# Nanobody variants against a bacterial HNH domain-containing protein

Target, a bacterial HNH domain-containing protein: MAYKNIEDRKAASKRHYYANKLKYLERNQKYRKYIKDLVRDIKEKTPCADCGVNYPYYVMDFDHLENQEKSNIISFFAQTGRVGALKLELAKCEVVCSNCHRARTHKRLE

Starting nanobody, numbered sequentially rather than by an antibody scheme: DVQLQESGGGSVQAGGSLTLSCTASGLNVINYLMGWYRQAPGKERELIATITPYGITIYKDSVQGRFIITRDNTGDNTKSTVTLQMNRLKPEDTAVYYCNTEHRSRGEQTWGQGTRVTVSS

Computed backbone of the complex, before any changes:
């Protein structure tokens, strides 16, 4: 086994968790169809935060913003206990098109 | 620069309704959270309602079910108008109400000048 570094396994696990968080909520059978329709509707109605162009939902991604712990408004969402997990996670995201999302990802590796 | 223009407010008897409005301009509205804070005499300013660019809302418990926040962005995303419909008002809702924007990634905030709401017994 090539893995000898616990920090590499922790980092990989954390990236996997965030990448799958919206997918996990979508697999909740009680709300599966509702969640799918909500996510599609948001993507269809929201222009890309970077380029401002509105694309079909299948071109759009939710990009999870960093530093949301510093936001007074996001802290309020988290503290109330009345916000569902999906709603809180979406409040931490921007909608970006695939091209701009790829560009953001590249800048984060620099 | 982000500019906020508030309107509404005034005096009403308990059980009444008021509507506050706030228009943000000089920005790309999809990058900003918007909401309302209030400050009663001798108290700290508190966030009471907020709304994302795509309509996700949350309320402080004391106003949940009585206050309704809505947001309307112009098609070119240069202006955003947020409305706070306040129903079944109580004397404890008496405060100065402040419109607020927060840039989603930078956290920078802009505040309205404040709108007084007085609710009589």
């Amino acid at each position: 086994m090539a893995y000898k570094n616990i920090e590499d396994r922790k980092a990989a696990s954390k990236r996997h968790y965030y990448a799958n968080k919206l997918k996990y909520l979508e697999r909740n059978q009680k709300y599966r169809k509702y969640i799918k329709d909500l996510v599609r509707d948001i993507k269809e109605k929201t222009p890309c935060a970077d380029c401002g162009v509105n694309y079909p939902y299948y071109v759009m991604d939710f990009d999870h913003l960093e530093n949301q712990e510093k936001s007074n408004i996001i802290s309020f969402f988290a503290q109330t206990g009345r916000v569902g997990a999906l709603k809180l996670e979406l409040a931490k995201c921007e909608v970006v098109c695939s091209n701009c999302h790829r560009a953001r990802t590249h800048k984060r590796l620099e | 620069d982000v500019q906020l223009q508030e309107s509404g407010g005034g005096s009403v008897q308990a059980g009444g309704s008021l509507t506050l409005s706030c228009t943000a301009s000089g920005l790309n509205v999809i990058n900003y959270l918007m909401g309302w804070y209030r400050q009663a005499p001798g108290k700290e300013r508190e966030l009471i309602a907020t709304i994302t660019p795509y309509g996700i809302t949350i309320y402080k418990d004391s106003v949940q079910g009585r206050f309704i926040i809505t947001r309307d962005n112009t098609g070119d995303n240069t202006k955003s108008t947020v409305t706070l419909q306040m129903n079944r008002l109580k004397p404890e809702d008496t405060a100065v109400y402040y419109c607020n924007t927060e840039h989603r990634s930078r956290g920078e905030q802009t505040w309205g000048q404040g709108t007084r709401v007085t609710v009589s017994s």

All structures and binding outcomes described here were computed, not measured.

## CDR1 and CDR2 along the target's helices

The first variant combined N to S at position 31 with L to T at position 33, and it was disfavored by the calculation. In the starting design, binder N31 only grazed target A49 and E94, while L33 rested against target I73. The variant could not be placed reliably on the target. Threonine is shorter and more polar than leucine, so it may have covered I73 poorly, although the two edits were not separated.

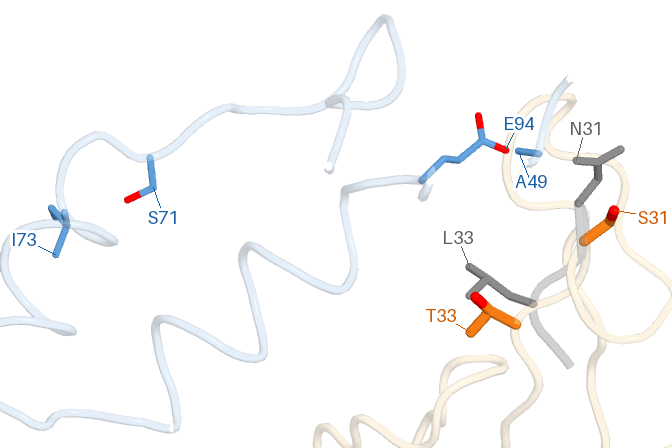
L33T and N31S near target A49, S71, I73 and E94, with old side chains in gray, new ones in orange and target residues in blue. These views use one predicted model apiece and draw its polar contacts as dashes; some don't hold up in repeat predictions, and the text doesn't count them.

L to V at position 33, made alone, was predicted to bind more weakly than the starting design, and its placement was also uncertain. Valine kept the hydrophobic character but is a carbon shorter and branches next to the backbone. The contact with target I73 therefore seemed to depend on leucine's reach and shape as well as its greasiness.

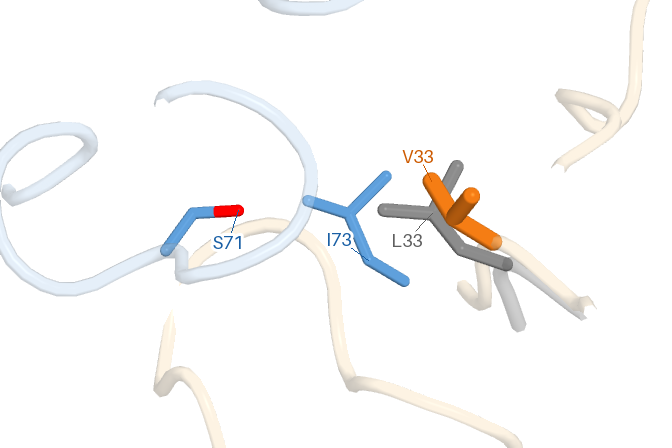
L33V beside target S71 and I73.

I to D at position 56 with T to I at position 57 was computed to be strongly unfavorable. Binder I56 had lain against target K87 and L90, and the backbone of T57 had formed a hydrogen bond to K87. No dependable binding mode emerged. A nearby lysine might seem to invite aspartate, but its long hydrocarbon stem also offers a nonpolar surface, and putting a charge against that stem and L90 was a plausible cost.

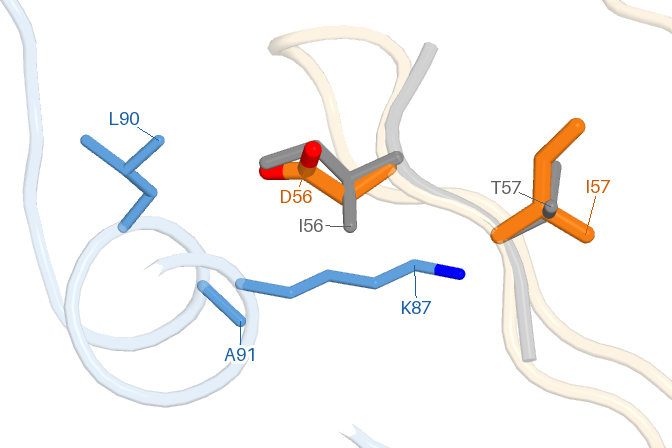
I56D and T57I overlaid on the earlier design's pose, with target K87, L90 and A91.

## Around the target's P47–D50 loop and C93–V95 strand

Y to R at position 32 with H to R at position 103 left predicted affinity essentially unchanged. Neither original residue had held a consistent contact with the target, and R32 found none. Binder R103 formed a salt bridge with target D50 and a hydrogen bond to the backbone of target A49, which binder N28 now also bonded. However, R103 sat close to the binder's own R104, and repulsion between them may have offset the gains. The starting design remained the working design.

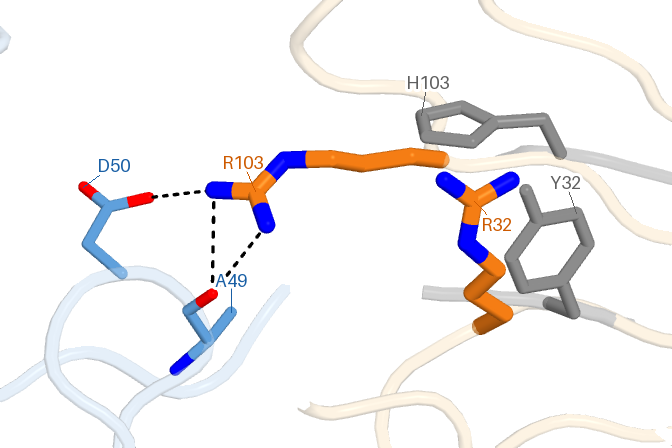
H103R and Y32R, with target A49 and D50.

The calculation was similarly indifferent to I to K at position 30 with Q to L at position 109. Binder I30 had leaned on target P47 and A49, and Q109 had brushed target N72. Neither replacement kept a stable contact, which suggested that these interactions contributed little. The edits were not kept.

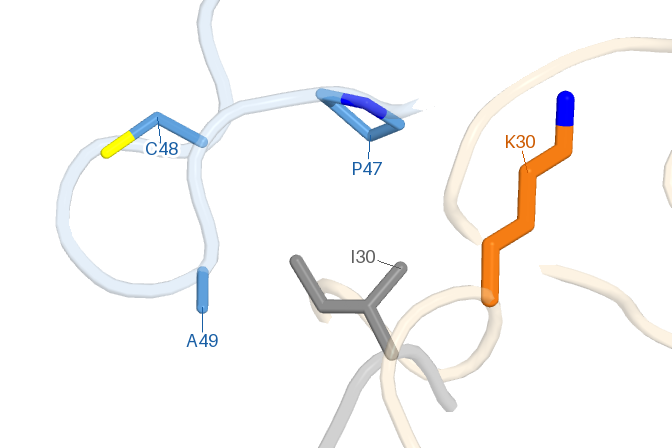
I30K near target P47, C48 and A49.

Y to A at position 54 with Y to L at position 59 was expected to reduce affinity. Binder Y54 had reached target I42 and V95 and hydrogen bonded to the backbone of target L90 and C93, whereas Y59 had only skimmed target F76. The model settled on no clear arrangement for the variant. Alanine is too small to fill the space of a tyrosine ring, making position 54 the likelier source of the loss.

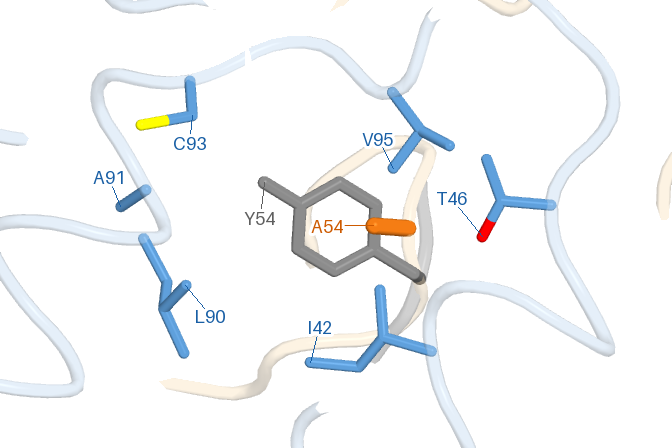
Y54A among target I42, T46, L90, A91, C93 and V95.

## CDR3 and the neighboring loops

R to I at position 104 was heavily disfavored by the calculation. Binder R104 had lain along target L65, hydrogen bonded through its backbone to target Q68, and bonded to the backbone of target A91 and C93. With isoleucine, the complex was no longer predicted with confidence. Arginine pairs a long stem with a tip that donates hydrogen bonds to backbone carbonyls, and a short hydrophobic side chain probably could not replace that anchor.

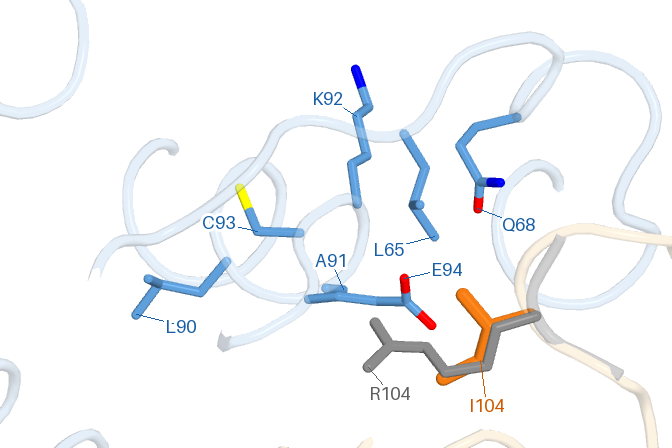
R104I overlaid on the earlier design's pose, with target L65, Q68, A91 and C93.

A variant carrying L to M at position 33 and E to V at position 102 was predicted to bind more weakly. Both original residues had touched target I73, and binder E102 had also contacted and hydrogen bonded to target S71. The new binding geometry was unresolved. Valine cannot make that side-chain bond, and flexible methionine may have fitted less snugly than leucine, so either edit could have been responsible.

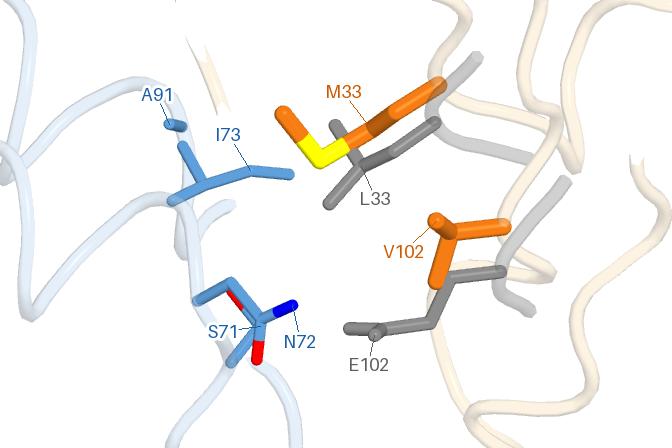
L33M and E102V, with target S71, N72, I73 and A91.

Y to M at position 54 with S to R at position 105 was favored by the calculation. Binder M54 gave up tyrosine's hydrogen bonds but kept the contacts with target I42 and V95 and also nestled against target F62, L90 and C93. This largely hydrophobic pocket apparently suited a long, adaptable side chain. Where S105 had made no lasting contact, binder R105 formed a salt bridge with target E94, despite the like charge of binder R104 next door. The benefit could not be divided between the edits, and both entered the working design.

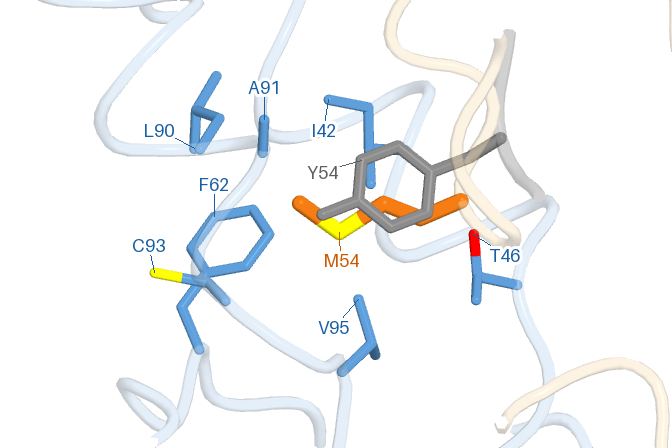
Y54M among target I42, F62, L90, C93 and V95.

## From the target's F77 to its K70

T to S at position 50 made no appreciable difference to predicted binding. Binder T50 had touched target I73 and F77, and serine, lacking the methyl group, retained only F77. Binder L47 also lost contact with F77, and the backbone bond from binder T57 to target K87 disappeared. These interactions appeared dispensable, but nothing was gained and threonine stayed.

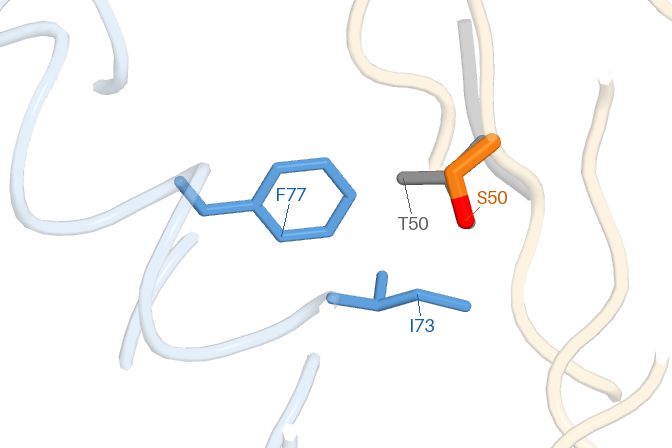
T50S beside target I73 and F77.

T to W at position 57 with R to Y at position 104 was expected to reduce affinity sharply. The variant had no trustworthy placement, leaving no evidence that the bond from binder position 57 to target K87, or the network around binder R104, survived. Tyrosine can donate a hydrogen bond, but its rigid ring probably could not imitate arginine's approach to the backbone of target A91 and C93. The bulky tryptophan may have added to the loss.

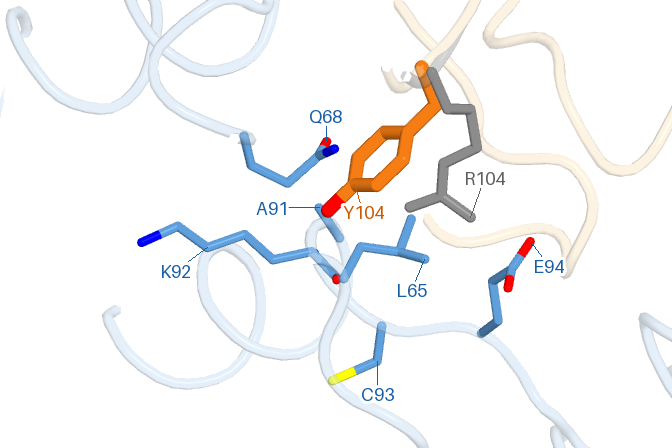
R104Y overlaid on the earlier design's pose, with target L65, Q68, A91, C93 and E94.

G to E at position 107 was computed to be strongly favorable. Glycine had made only glancing contact with target N72, while glutamate formed a salt bridge with target K70. Elsewhere, binder N31 settled against target A49 and bonded to its backbone, and binder T52 gained contact with target F77. Binder I30 and L47 slipped away from A49 and F77, respectively. Adding a side chain able to reach K70 probably helped, possibly along with these shifts, and E107 joined the working design.

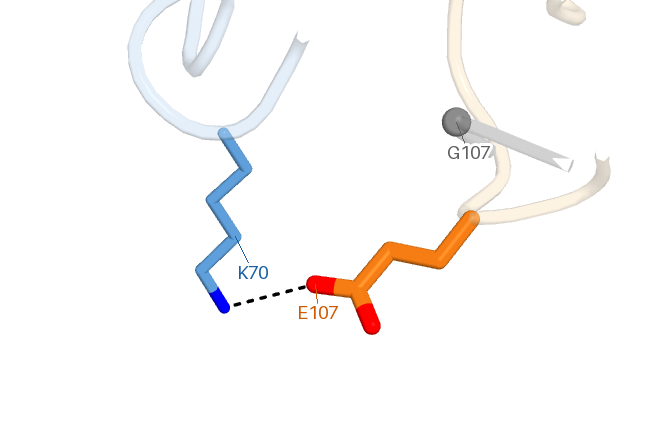
G107E beside target K70.

T to S at position 52 with Q to R at position 109 was predicted to bind much more weakly. Binder T52 had sat against target F77 and A91, and serine held neither contact. Binder R109 exchanged glutamine's faint touch on target N72 for a hydrogen bond to the backbone of target K70, while binder E102 lost its bond to the N72 backbone. The missing methyl group at 52 and a disturbance of CDR3 were both possible causes.

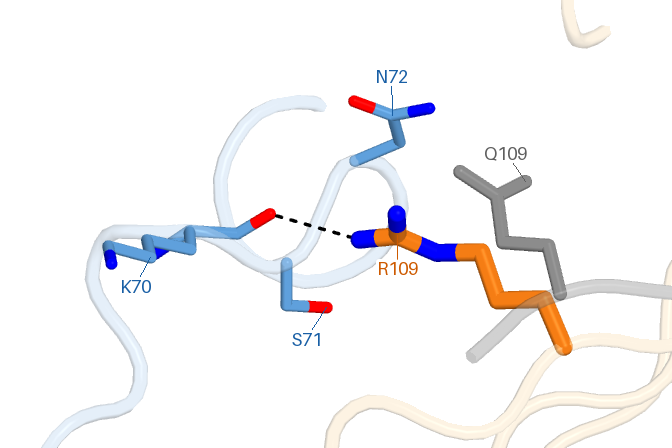
Q109R near target K70, S71 and N72.

## The target's strand and adjoining helices

The calculation strongly disfavored M to V at position 54 with R to W at position 105. Binder M54 had filled the space among target I42, F62, L90, C93, E94 and V95, and binder R105 had paired with E94. The variant's position on the target was ill defined. Valine was probably too short for the pocket and tryptophan could not form the salt bridge, though their separate costs remained unknown.

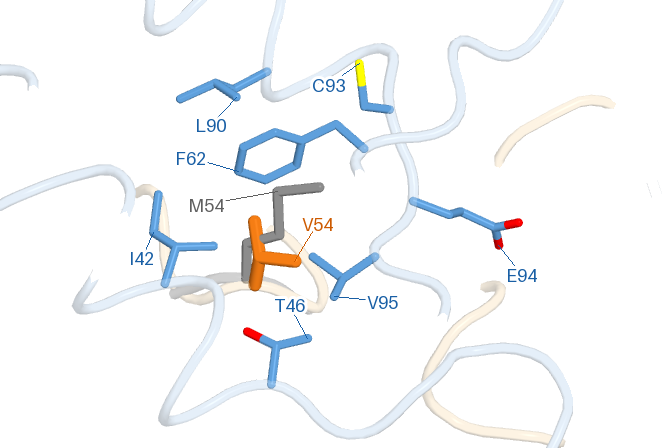
M54V overlaid on the earlier design's pose, with target I42, F62, L90, C93, E94 and V95.

N to S at position 31 with R to L at position 104 was also computed to be highly unfavorable, and it yielded no convincing complex. Binder N31 had been bonded to the backbone of target A49. Binder R104 had rested on target L65 and bonded to target Q68 and the A91 backbone. Leucine, like isoleucine, lacks a polar tip, which pointed again to the arginine, although S31 may have contributed.

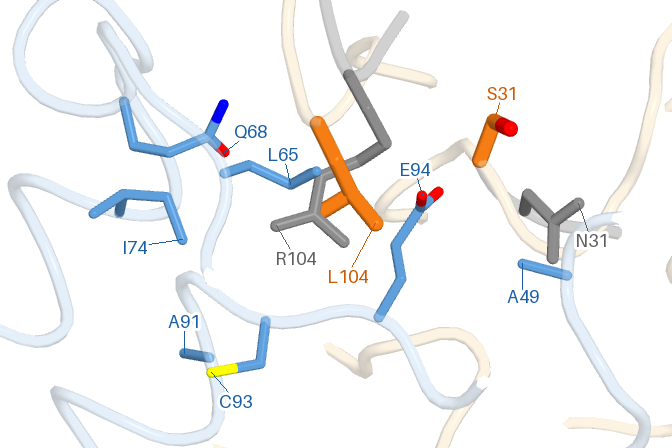
R104L and N31S overlaid on the earlier design's pose, with target A49, L65, Q68, A91 and C93.

T to L at position 57 with I to D at position 58 was expected to enhance affinity. Binder T57 had by then only grazed target F77, and leucine made similarly light contact with F77 and V83. Binder D58 lost isoleucine's contact with target F76 but stayed against F77, T80 and V83, adding a hydrogen bond to T80 and a salt bridge with target R82. Binder I30 regained target A49 and I56 gained target A91, while M54 lost target L90. Aspartate plausibly suited this edge of the hydrophobic patch because polar partners were within reach, though it was not tested alone. Both edits were carried into the working design.

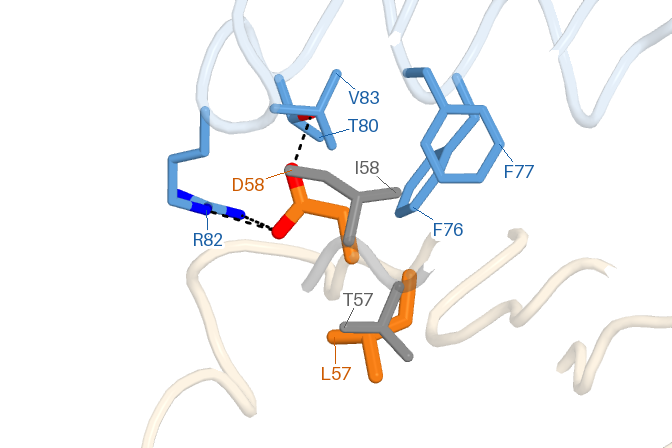
I58D and T57L, with target F76, F77, T80, R82 and V83.

## The target's N67–I73 segment and K87–A91 helix

E to W at position 107 was neither favored nor disfavored by the calculation. Tryptophan gave up the salt bridge with target K70 and instead spread across target N67, Q68, K70 and S71. Binder E102 lost its hold on target I73, binder I30 left target A49, and the binder's R105 and R108 drew close together. Broad surface contact seemed able to compensate for the charge pair and these other costs. The working design kept glutamate.

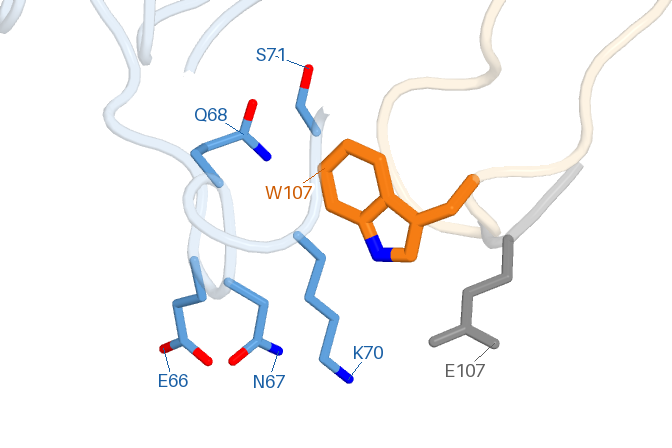
E107W against target N67, Q68, K70 and S71.

I to E at position 56 with E to F at position 102 was predicted to weaken binding greatly. Binder I56 had been tucked against target F77, K87, L90 and A91. Binder E102 had hydrogen bonded to target S71 and the backbone of N72 and I73. The model could not dock the variant with any certainty. Each edit looked mismatched, with one placing a charge on a mostly nonpolar surface and the other removing an acceptor from a polar site.

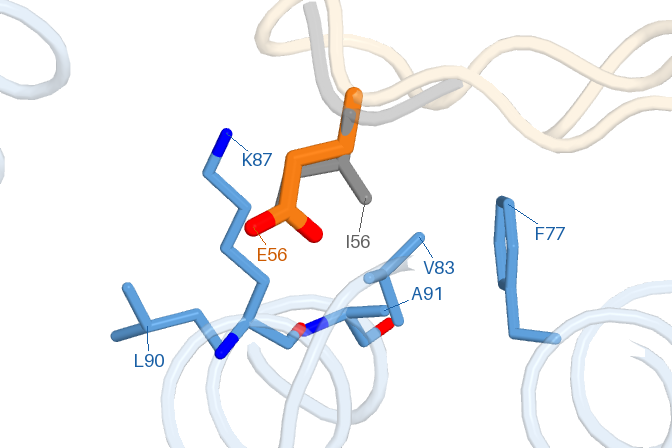
I56E overlaid on the earlier design's pose, with target F77, V83, K87, L90 and A91.

## The whole interface

The best design overall carried Y to M at position 54, T to L at 57, I to D at 58, S to R at 105 and G to E at 107. It was predicted to bind much more tightly than the starting nanobody, with a confidently modelled interface.

Final sequence: DVQLQESGGGSVQAGGSLTLSCTASGLNVINYLMGWYRQAPGKERELIATITPMGILDYKDSVQGRFIITRDNTGDNTKSTVTLQMNRLKPEDTAVYYCNTEHRRREEQTWGQGTRVTVSS

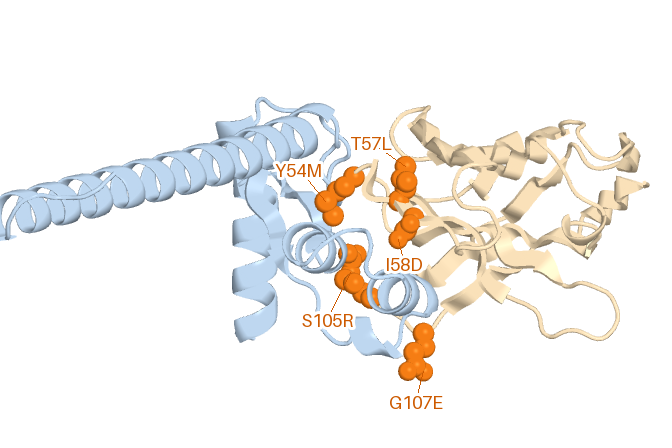
The final complex, with the target in pale blue, the binder in pale orange and side chains differing from the start as orange spheres.

The predictions favored a hydrophobic center on the binder: leucine at 33 against target I73, a long side chain such as methionine at 54 toward target I42, F62 and V95, and isoleucine at 56 against target F77, L90 and A91. They also favored polar anchors, most clearly binder R104 reaching the backbone of target A91 and C93, and probably binder E102 at target S71 to I73. Around this center, the preferred designs paired binder D58 with target R82, R105 with target E94, and E107 with target K70, where tryptophan served about equally well.

The calculations argued against shortening binder L33 or replacing binder R104 with a hydrophobic or aromatic residue. On the less direct evidence of paired edits, they also disfavored small residues at 54, acids at 56, nonpolar residues at 102, and the combination of S52 with R109. A new salt bridge was no guarantee of a predicted gain, and the favored charges were those that found a target partner while the central packing and the R104 anchor stayed in place.